# Fitting a nanobody to an Asp23 family protein

How can one binding surface satisfy both greasy and polar groups? The target, an Asp23 family protein from Actinomycetes, poses this problem with helices that mix alanine, valine and leucine with threonine and glutamine, beside a polar loop. Burying hydrocarbon is generally favorable, whereas buried polar groups need partners to replace water.

Target sequence: MTAPDLPTGTDVPTQSYGGEGTAAPDGTTADVVAAAVLAVPGVTGLHGGAFGEVGTYLPGRRVSGVRLGASTQVHVTVAMGSDVLAVAGQVRDTVSTLLGGPVEVVVEDITPTTPR

Starting nanobody (VHH): QLQLVESGGGLVQAGGSMRLSCAASGSLPNYIDGWHRQAPGKQRELVAAIADGAHNYDDSVKGRFTISRDNTKNTVYLQMNSLKVEDTAVYYCARLDLGSGGKFYWGQGTQVTVSS

A model of the two together, with the target as the first chain:
């Protein structure tokens, strides 16, 4: 049983539209949020909660660790040795700026930054 | 350093169309582009975002607005159709640098005014 690891386990097929302003390929708010969260230094992954209860269901797939609604909930794992409060604050600020609304960040676990 | 310059705003009658452009001066290896808006007395809110392989729209603009990207011109567009008076706001282009810790770059904004 492999732990969820969003940087390597949730690849979205890459599509590019060149040219004259054609609409982007289909995606969701949850996908955009997940990409932004995973970019924050110190974040090692998105976490679906102890029982897999935190996520956004999409046709044929699920984005773990992102729950949308009146506020956005984001559940993450953070690198060992990080300033956990600073990382959580950076996640909150990034997602709040991206979405323009209230964001709750939960740090579920501390993980190594590199495999041992 | 990255600069973003918006253009295309102005006055338009309700039901009309308008296209905003955002020219970027500089390049990032990995980023999310977005359009945000701020009406008088309100918080800035996300209108649309586009990433490689994903996009999202605020529910209030779905079906009316289309975000797109022309990588050869390093330009992001927002096509706005069926405009309503409540779309009146200053529209800001934003680019989120996924490679440098989630730093946002913002344009100076362009006014869109929809008259009845």
């Amino acid at each position: 049983m492999t732990a969820p690891d969003l940087p390597t386990g949730t690849d979205v097929p890459t599509q590019s539209y060149g040219g004259e302003g054609t609409a982007a390929p289909d995606g969701t708010t949850a996908d955009v949020v997940a990409a932004a969260v995973l970019a924050v230094p110190g974040v090692t992954g998105l976490h679906g909660g102890a029982f897999g209860e935190v996520g956004t269901y999409l046709p044929g797939r699920r984005v773990s660790g992102v729950r949308l609604g009146a506020s956005t909930q984001v559940h993450v794992t953070v690198a060992m040795g990080s300033d956990v409060l600073a990382v959580a604050g950076q996640v909150r600020d990034t997602v709040s700026t991206l979405l323009g609304g209230p964001v709750e960040v939960v740090v579920e676990d501390i993980t190594p930054t590199t495999p041992r | 350093q990255l600069q973003l310059v918006e253009s295309g705003g102005g006055l338009v009658q309700a039901g009309g169309s308008m296209r905003l452009s955002c020219a970027a001066s500089g390049s990032l290896p990995n980023y999310i582009d977005g359009w945000h808006r701020q009406a008088p007395g309100k918080q800035r809110e996300l209108v649309a975002a586009i990433a490689d392989g994903a996009h999202n729209y605020d529910d209030s603009v779905k079906g009316r607005f289309t975000i797109s990207r022309d990588n050869t011109k390093n330009t992001v567009y927002l096509q706005m159709n069926s405009l309503k008076v409540e779309d009146t706001a200053v529209y800001y282009c934003a680019r989120l640098d996924l490679g440098s810790g989630g730093k946002f770059y913002w344009g100076q904004g362009t006014q869109v005014t929809v008259s009845s």

Numbering is sequential along each chain and follows no antibody scheme. All structures and binding outcomes here are computed, and none has been measured. Each round modifies the parent, meaning the best design so far.

## Round 1: Position 55

Threonine in place of CDR2's His55 ranks below the parent in predicted binding. Neither design has a reliably modelled position on the target, so contacts cannot explain the difference. His55 stays.

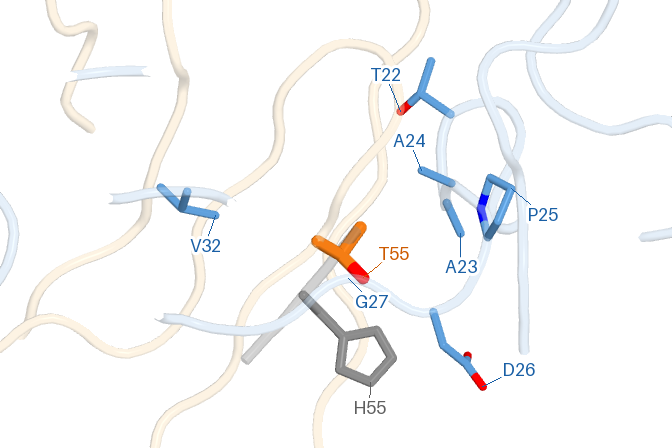
Threonine (orange) in place of His55 (gray), with target residues (blue) including Pro25, Asp26 and Gly27. Dashes in these pictures mark polar contacts in a single prediction; the description keeps to bonds found in a majority of the models.

## Round 2: Position 102

Methionine in place of CDR3's Gly102 leaves the nanobody a stronger predicted binder. A previously uncertain complex becomes well defined, with Met102 against target Ala39, Val40 and Gln90. Its flexible, nonpolar side chain probably covers surface that glycine cannot reach. This variant becomes the parent.

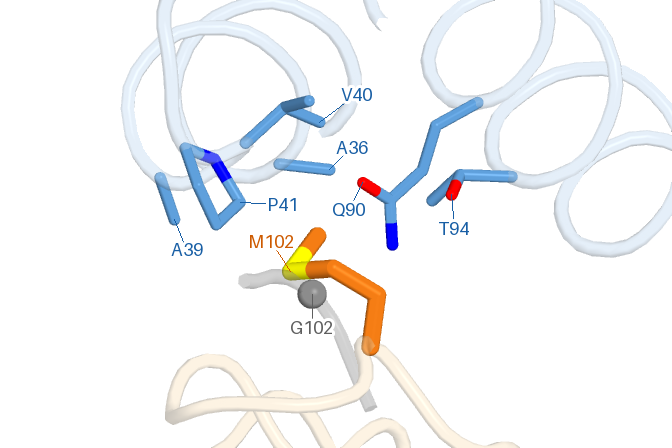
Methionine in place of Gly102, with target Ala39, Val40 and Gln90.

## Round 3: Position 96

The outcome of threonine in place of CDR3's Leu96 is a large predicted loss of binding. Leucine rests against target Thr94, whereas the variant has no dependable placement. The shorter, more polar, beta-branched threonine may fill that space poorly. Leu96 stays.

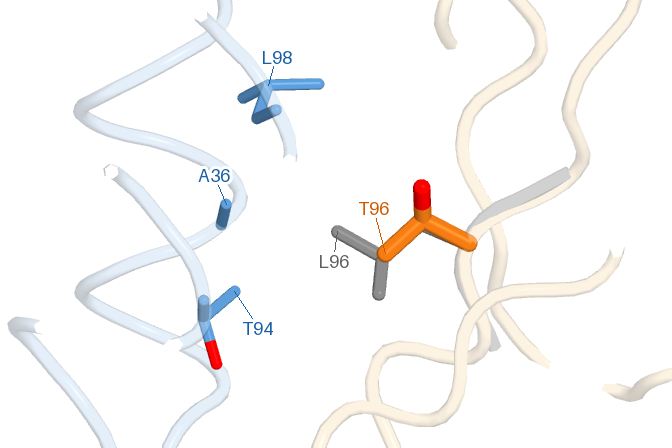
Threonine in place of Leu96, overlaid on the parent's pose, with target Ala36, Thr94 and Leu98.

## Round 4: Positions 49 and 55

Methionine in place of Ala49 and threonine in place of His55, both in CDR2, together reduce predicted affinity. Alanine only grazes target Val32, while methionine reaches Thr29, Val32, Leu98 and Leu99. Position 55 trades packing on target Asp26 and a backbone hydrogen bond with Gly27 for a bond to Thr28.

The binder shifts: its Ala54 meets target Thr28, and its Met102 takes over from Ile32 against target Ala36. New contacts need not repay lost ones, and the parent stands.

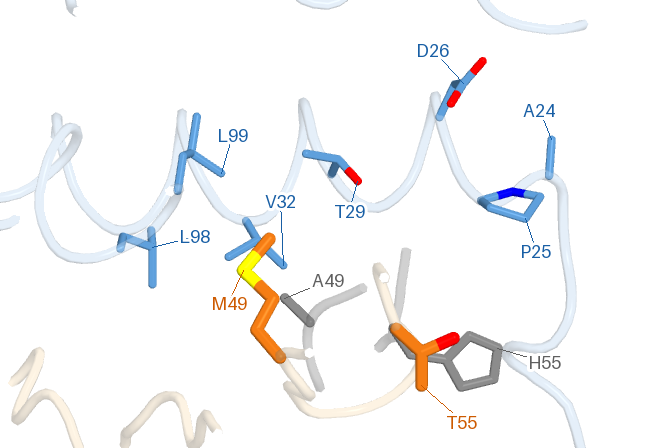
Methionine and threonine in place of Ala49 and His55, with target Asp26, Thr29, Val32 and Leu98.

## Round 5: Position 49

Tryptophan in place of Ala49 falls below the parent in predicted binding. Alanine's light touch on target Val32 gives way to an uncertain complex, suggesting too little room for an indole ring. Ala49 stays.

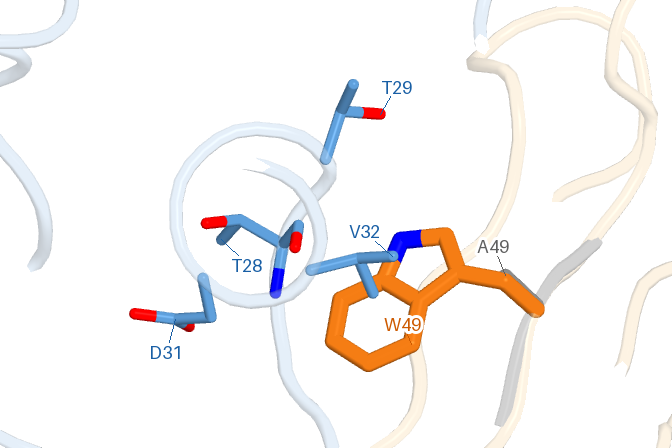
Tryptophan in place of Ala49, overlaid on the parent's pose, with target Thr29, Asp31 and Val32.

## Round 6: Position 53

Tryptophan in place of CDR2's Gly53 makes a much weaker predicted binder. Glycine has no consistent target contact, and the variant cannot be placed reliably, so contacts offer no explanation. The loop may need glycine's small size or flexibility. Gly53 stays.

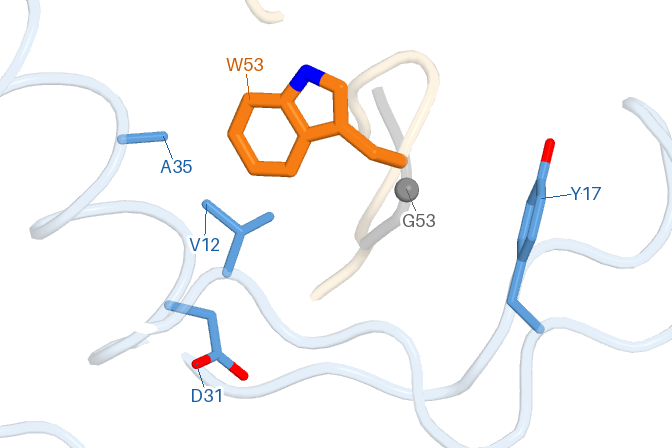
Tryptophan in place of Gly53, overlaid on the parent's pose, with target Tyr17, Asp31 and Ala35.

## Round 7: Positions 96 and 98

Phenylalanine in place of Leu96 and methionine in place of Leu98, both in CDR3, bring a large predicted loss of binding. In the parent, the first leucine meets target Thr94 and the second Ala36 and Ala39. The variant lacks a convincing fit, hinting that shape matters alongside hydrophobicity. Neither substitution can be blamed alone, and neither is kept.

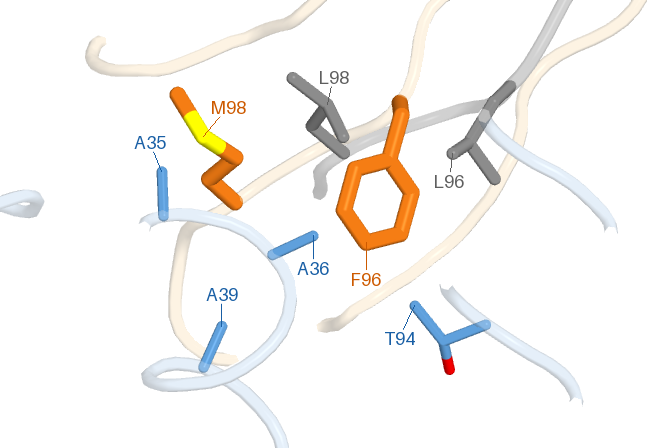
Phenylalanine and methionine in place of binder Leu96 and Leu98, with target Ala36, Ala39 and Thr94.

## Round 8: Positions 49 and 104

Phenylalanine in place of Ala49, with methionine in place of CDR3's Phe104, sharply reduces predicted affinity. The parent's Phe104 lies against target Thr97 and Leu98, while the variant's placement is uncertain. Losing that ring, crowding position 49 near target Val32, or both could be responsible. The parent stands.

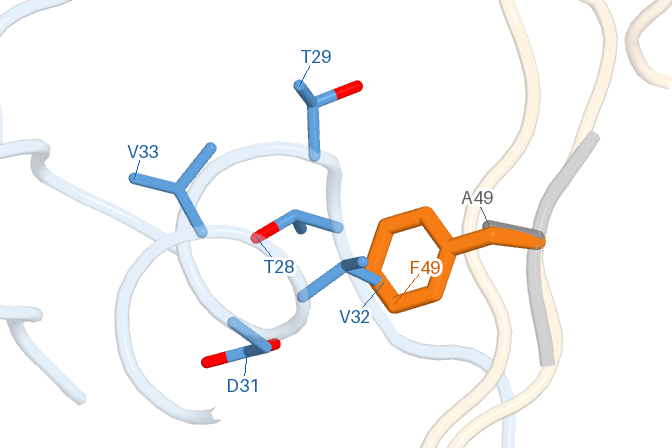
Phenylalanine in place of Ala49, overlaid on the parent's pose, with target Thr29, Val32 and Val33.

## Round 9: Positions 50 and 56

Valine in place of Ile50 and threonine in place of Asn56, both in CDR2, put predicted binding far above the parent's. Neither residue at 50 consistently touches the target. In a shifted pose, Thr56 keeps asparagine's packing on target Thr28 and Thr29, adds Val32, and hydrogen-bonds to Thr29, including its backbone.

Threonine's methyl and hydroxyl plausibly suit this mixed surface, although Val50 could contribute indirectly. Both carry forward.

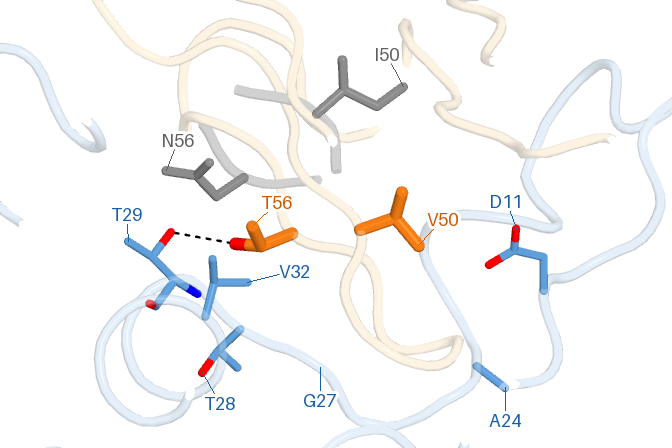
Valine and threonine in place of Ile50 and Asn56, with target Thr28, Thr29 and Val32.

## Round 10: Position 52

Glycine in place of CDR2's Asp52 leaves a roughly equal predicted binder. Neither residue steadily engages the target. The pose moves and framework His36 loses its hydrogen bond to the backbone of target Leu98, apparently at little net cost. Asp52 stays.

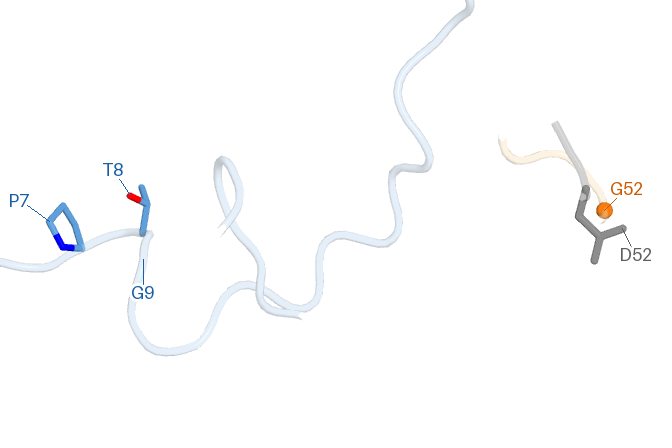
Glycine in place of Asp52, with target Pro7, Thr8 and Gly9.

## Round 11: Position 98

Isoleucine in place of binder Leu98 brings no real change in predicted binding. It keeps contact with target Ala39 but loses Ala36. Meanwhile, a shift brings binder Ile32 against target Ala35, perhaps compensating. Leucine stays.

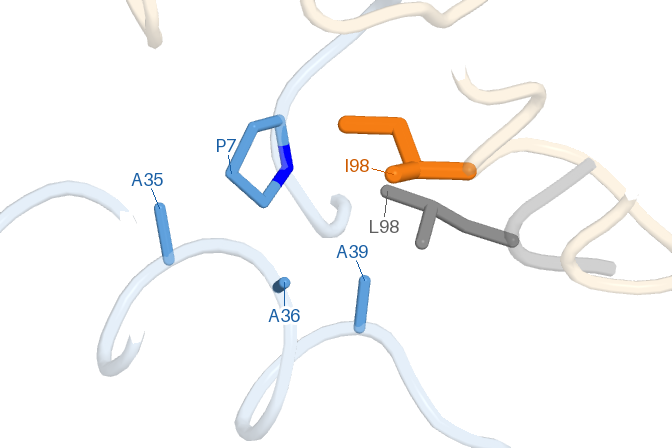
Isoleucine in place of binder Leu98, with target Ala35, Ala36 and Ala39.

## Round 12: Positions 32 and 104

Arginine in place of CDR1's Ile32, with serine in place of Phe104, greatly reduces predicted affinity. In the parent, isoleucine covers target Val32 and Ala36, and phenylalanine covers target Thr94, Thr97 and Leu98. No trustworthy complex emerges for the variant. Polar replacements probably suit these patches poorly, though their effects cannot be separated. Neither is kept.

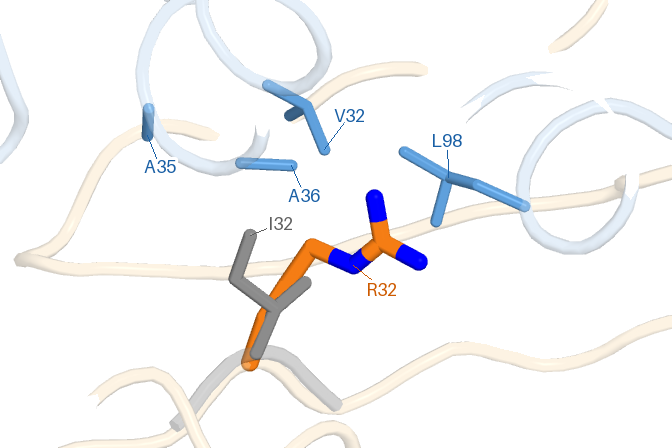
Arginine in place of Ile32, overlaid on the parent's pose, with target Val32, Ala35 and Ala36.

## Round 13: Positions 52 and 96

Isoleucine in place of both Asp52 and Leu96 ranks far below the parent in predicted binding. Position 52 still has no steady contact, while position 96 moves from target Thr94 to Leu98 as the binder shifts. Beta branching at 96 may distort the fit, but an effect from 52 remains possible. The parent stands.

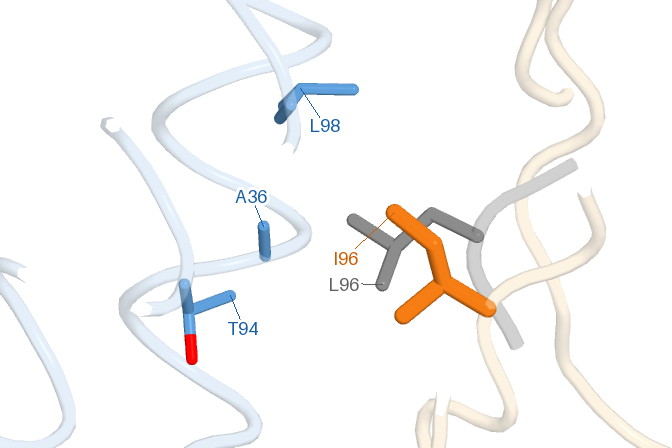
Isoleucine in place of Leu96, with target Ala36, Thr94 and Leu98.

## Round 14: Position 55

Threonine in place of His55 leaves this parent's predicted binding about the same. Histidine now only brushes target Pro25, Gly27 and Thr28, and threonine meets target Tyr17 in an altered pose. The contrast with round 1 suggests that a substitution's cost depends on the surrounding sequence. His55 stays.

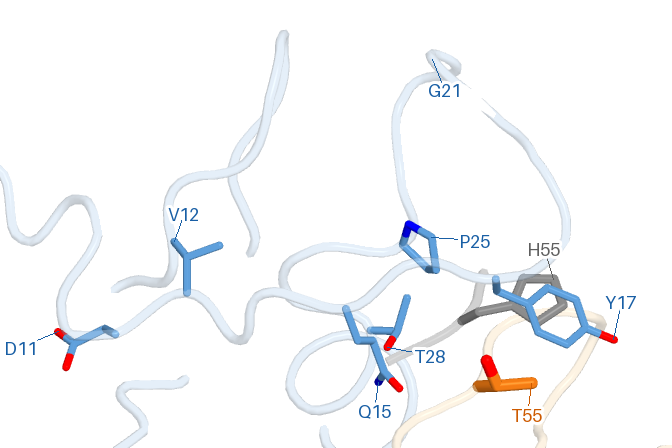
Threonine in place of His55, with target Tyr17, Pro25 and Thr28.

## Round 15: Position 56

The outcome of tyrosine in place of Thr56 is a predicted gain in binding. Tyrosine gives up threonine's contacts with target Thr28 and Thr29, hydrogen bonds included, and lies against Gly27, Asp31 and Val32. As the pose adjusts, binder Leu46 reaches target Leu98, while binder Tyr57 meets target Asp26 and forms a backbone hydrogen bond with Gly27.

The broad ring and these added contacts apparently outweigh the lost bonds. This variant becomes the parent.

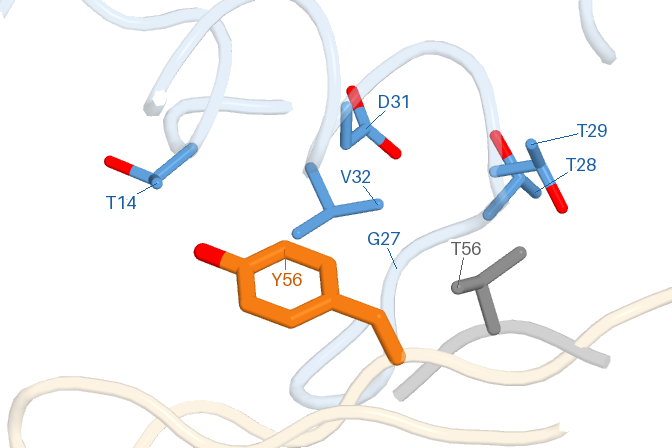
Tyrosine in place of Thr56, with target Gly27, Asp31 and Val32.

## Round 16: Position 55

Tyrosine in place of His55 sharply reduces predicted affinity. In this parent, histidine bonds backbone to backbone with target Gly27, whereas tyrosine merely skims Pro25 and Gly27. Binder Tyr56 gains target Thr28, but binder Tyr57 loses its hold on the loop and His36 its packing on target Leu98. The larger ring may push the backbones out of alignment. His55 stays.

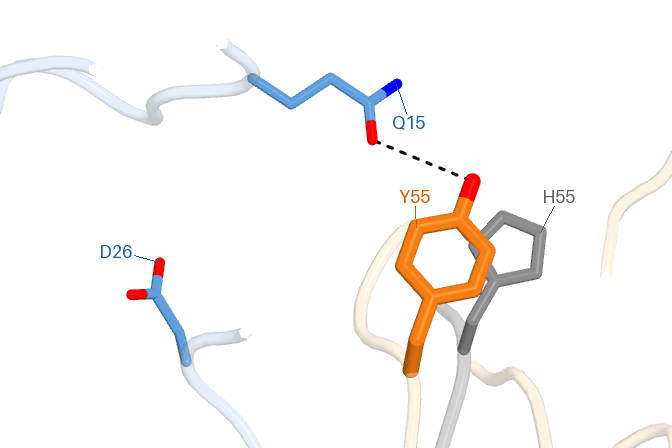
Tyrosine in place of His55, with target Gln15 and Asp26.

## What this target wants

The best design comes from round 15 and differs from the start by Val50, Tyr56 and Met102. Its predicted binding is far better, and its interface is confidently modelled.

Final sequence: QLQLVESGGGLVQAGGSMRLSCAASGSLPNYIDGWHRQAPGKQRELVAAVADGAHYYDDSVKGRFTISRDNTKNTVYLQMNSLKVEDTAVYYCARLDLGSGMKFYWGQGTQVTVSS

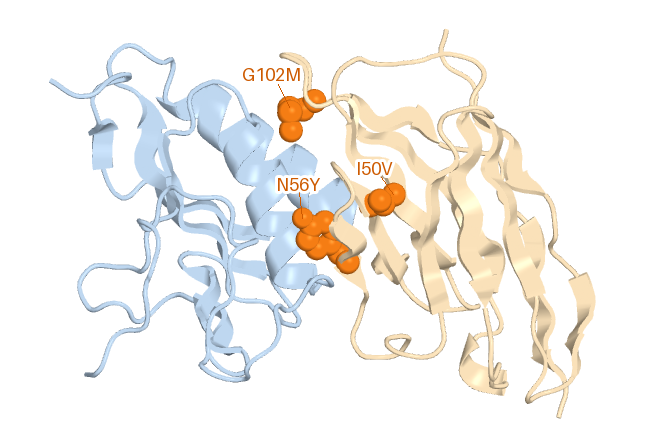
The final complex, with the target pale blue, the binder pale orange and side chains that differ from the start as orange spheres.

Over the helices, the predictions favor nonpolar side chains: binder Ile32 on target Val32 and Ala36, leucine or isoleucine at 98 on target Ala39, Met102 on target Ala39, Val40 and Gln90, and aromatic Phe104 on target Thr94, Thr97 and Leu98. Framework His36, Arg44, Leu46 and Trp106 supply packing or hydrogen bonds around target Thr97 and Leu98.

At the polar loop, they favor tyrosine at binder position 56, flanked by His55 and Tyr57, whose backbones both bond to target Gly27.

The predictions argue against bulk at binder positions 49 and 53, tyrosine at 55, and replacing Leu96. Making positions 32 and 104 polar also fares badly, although that evidence comes only from changing both together.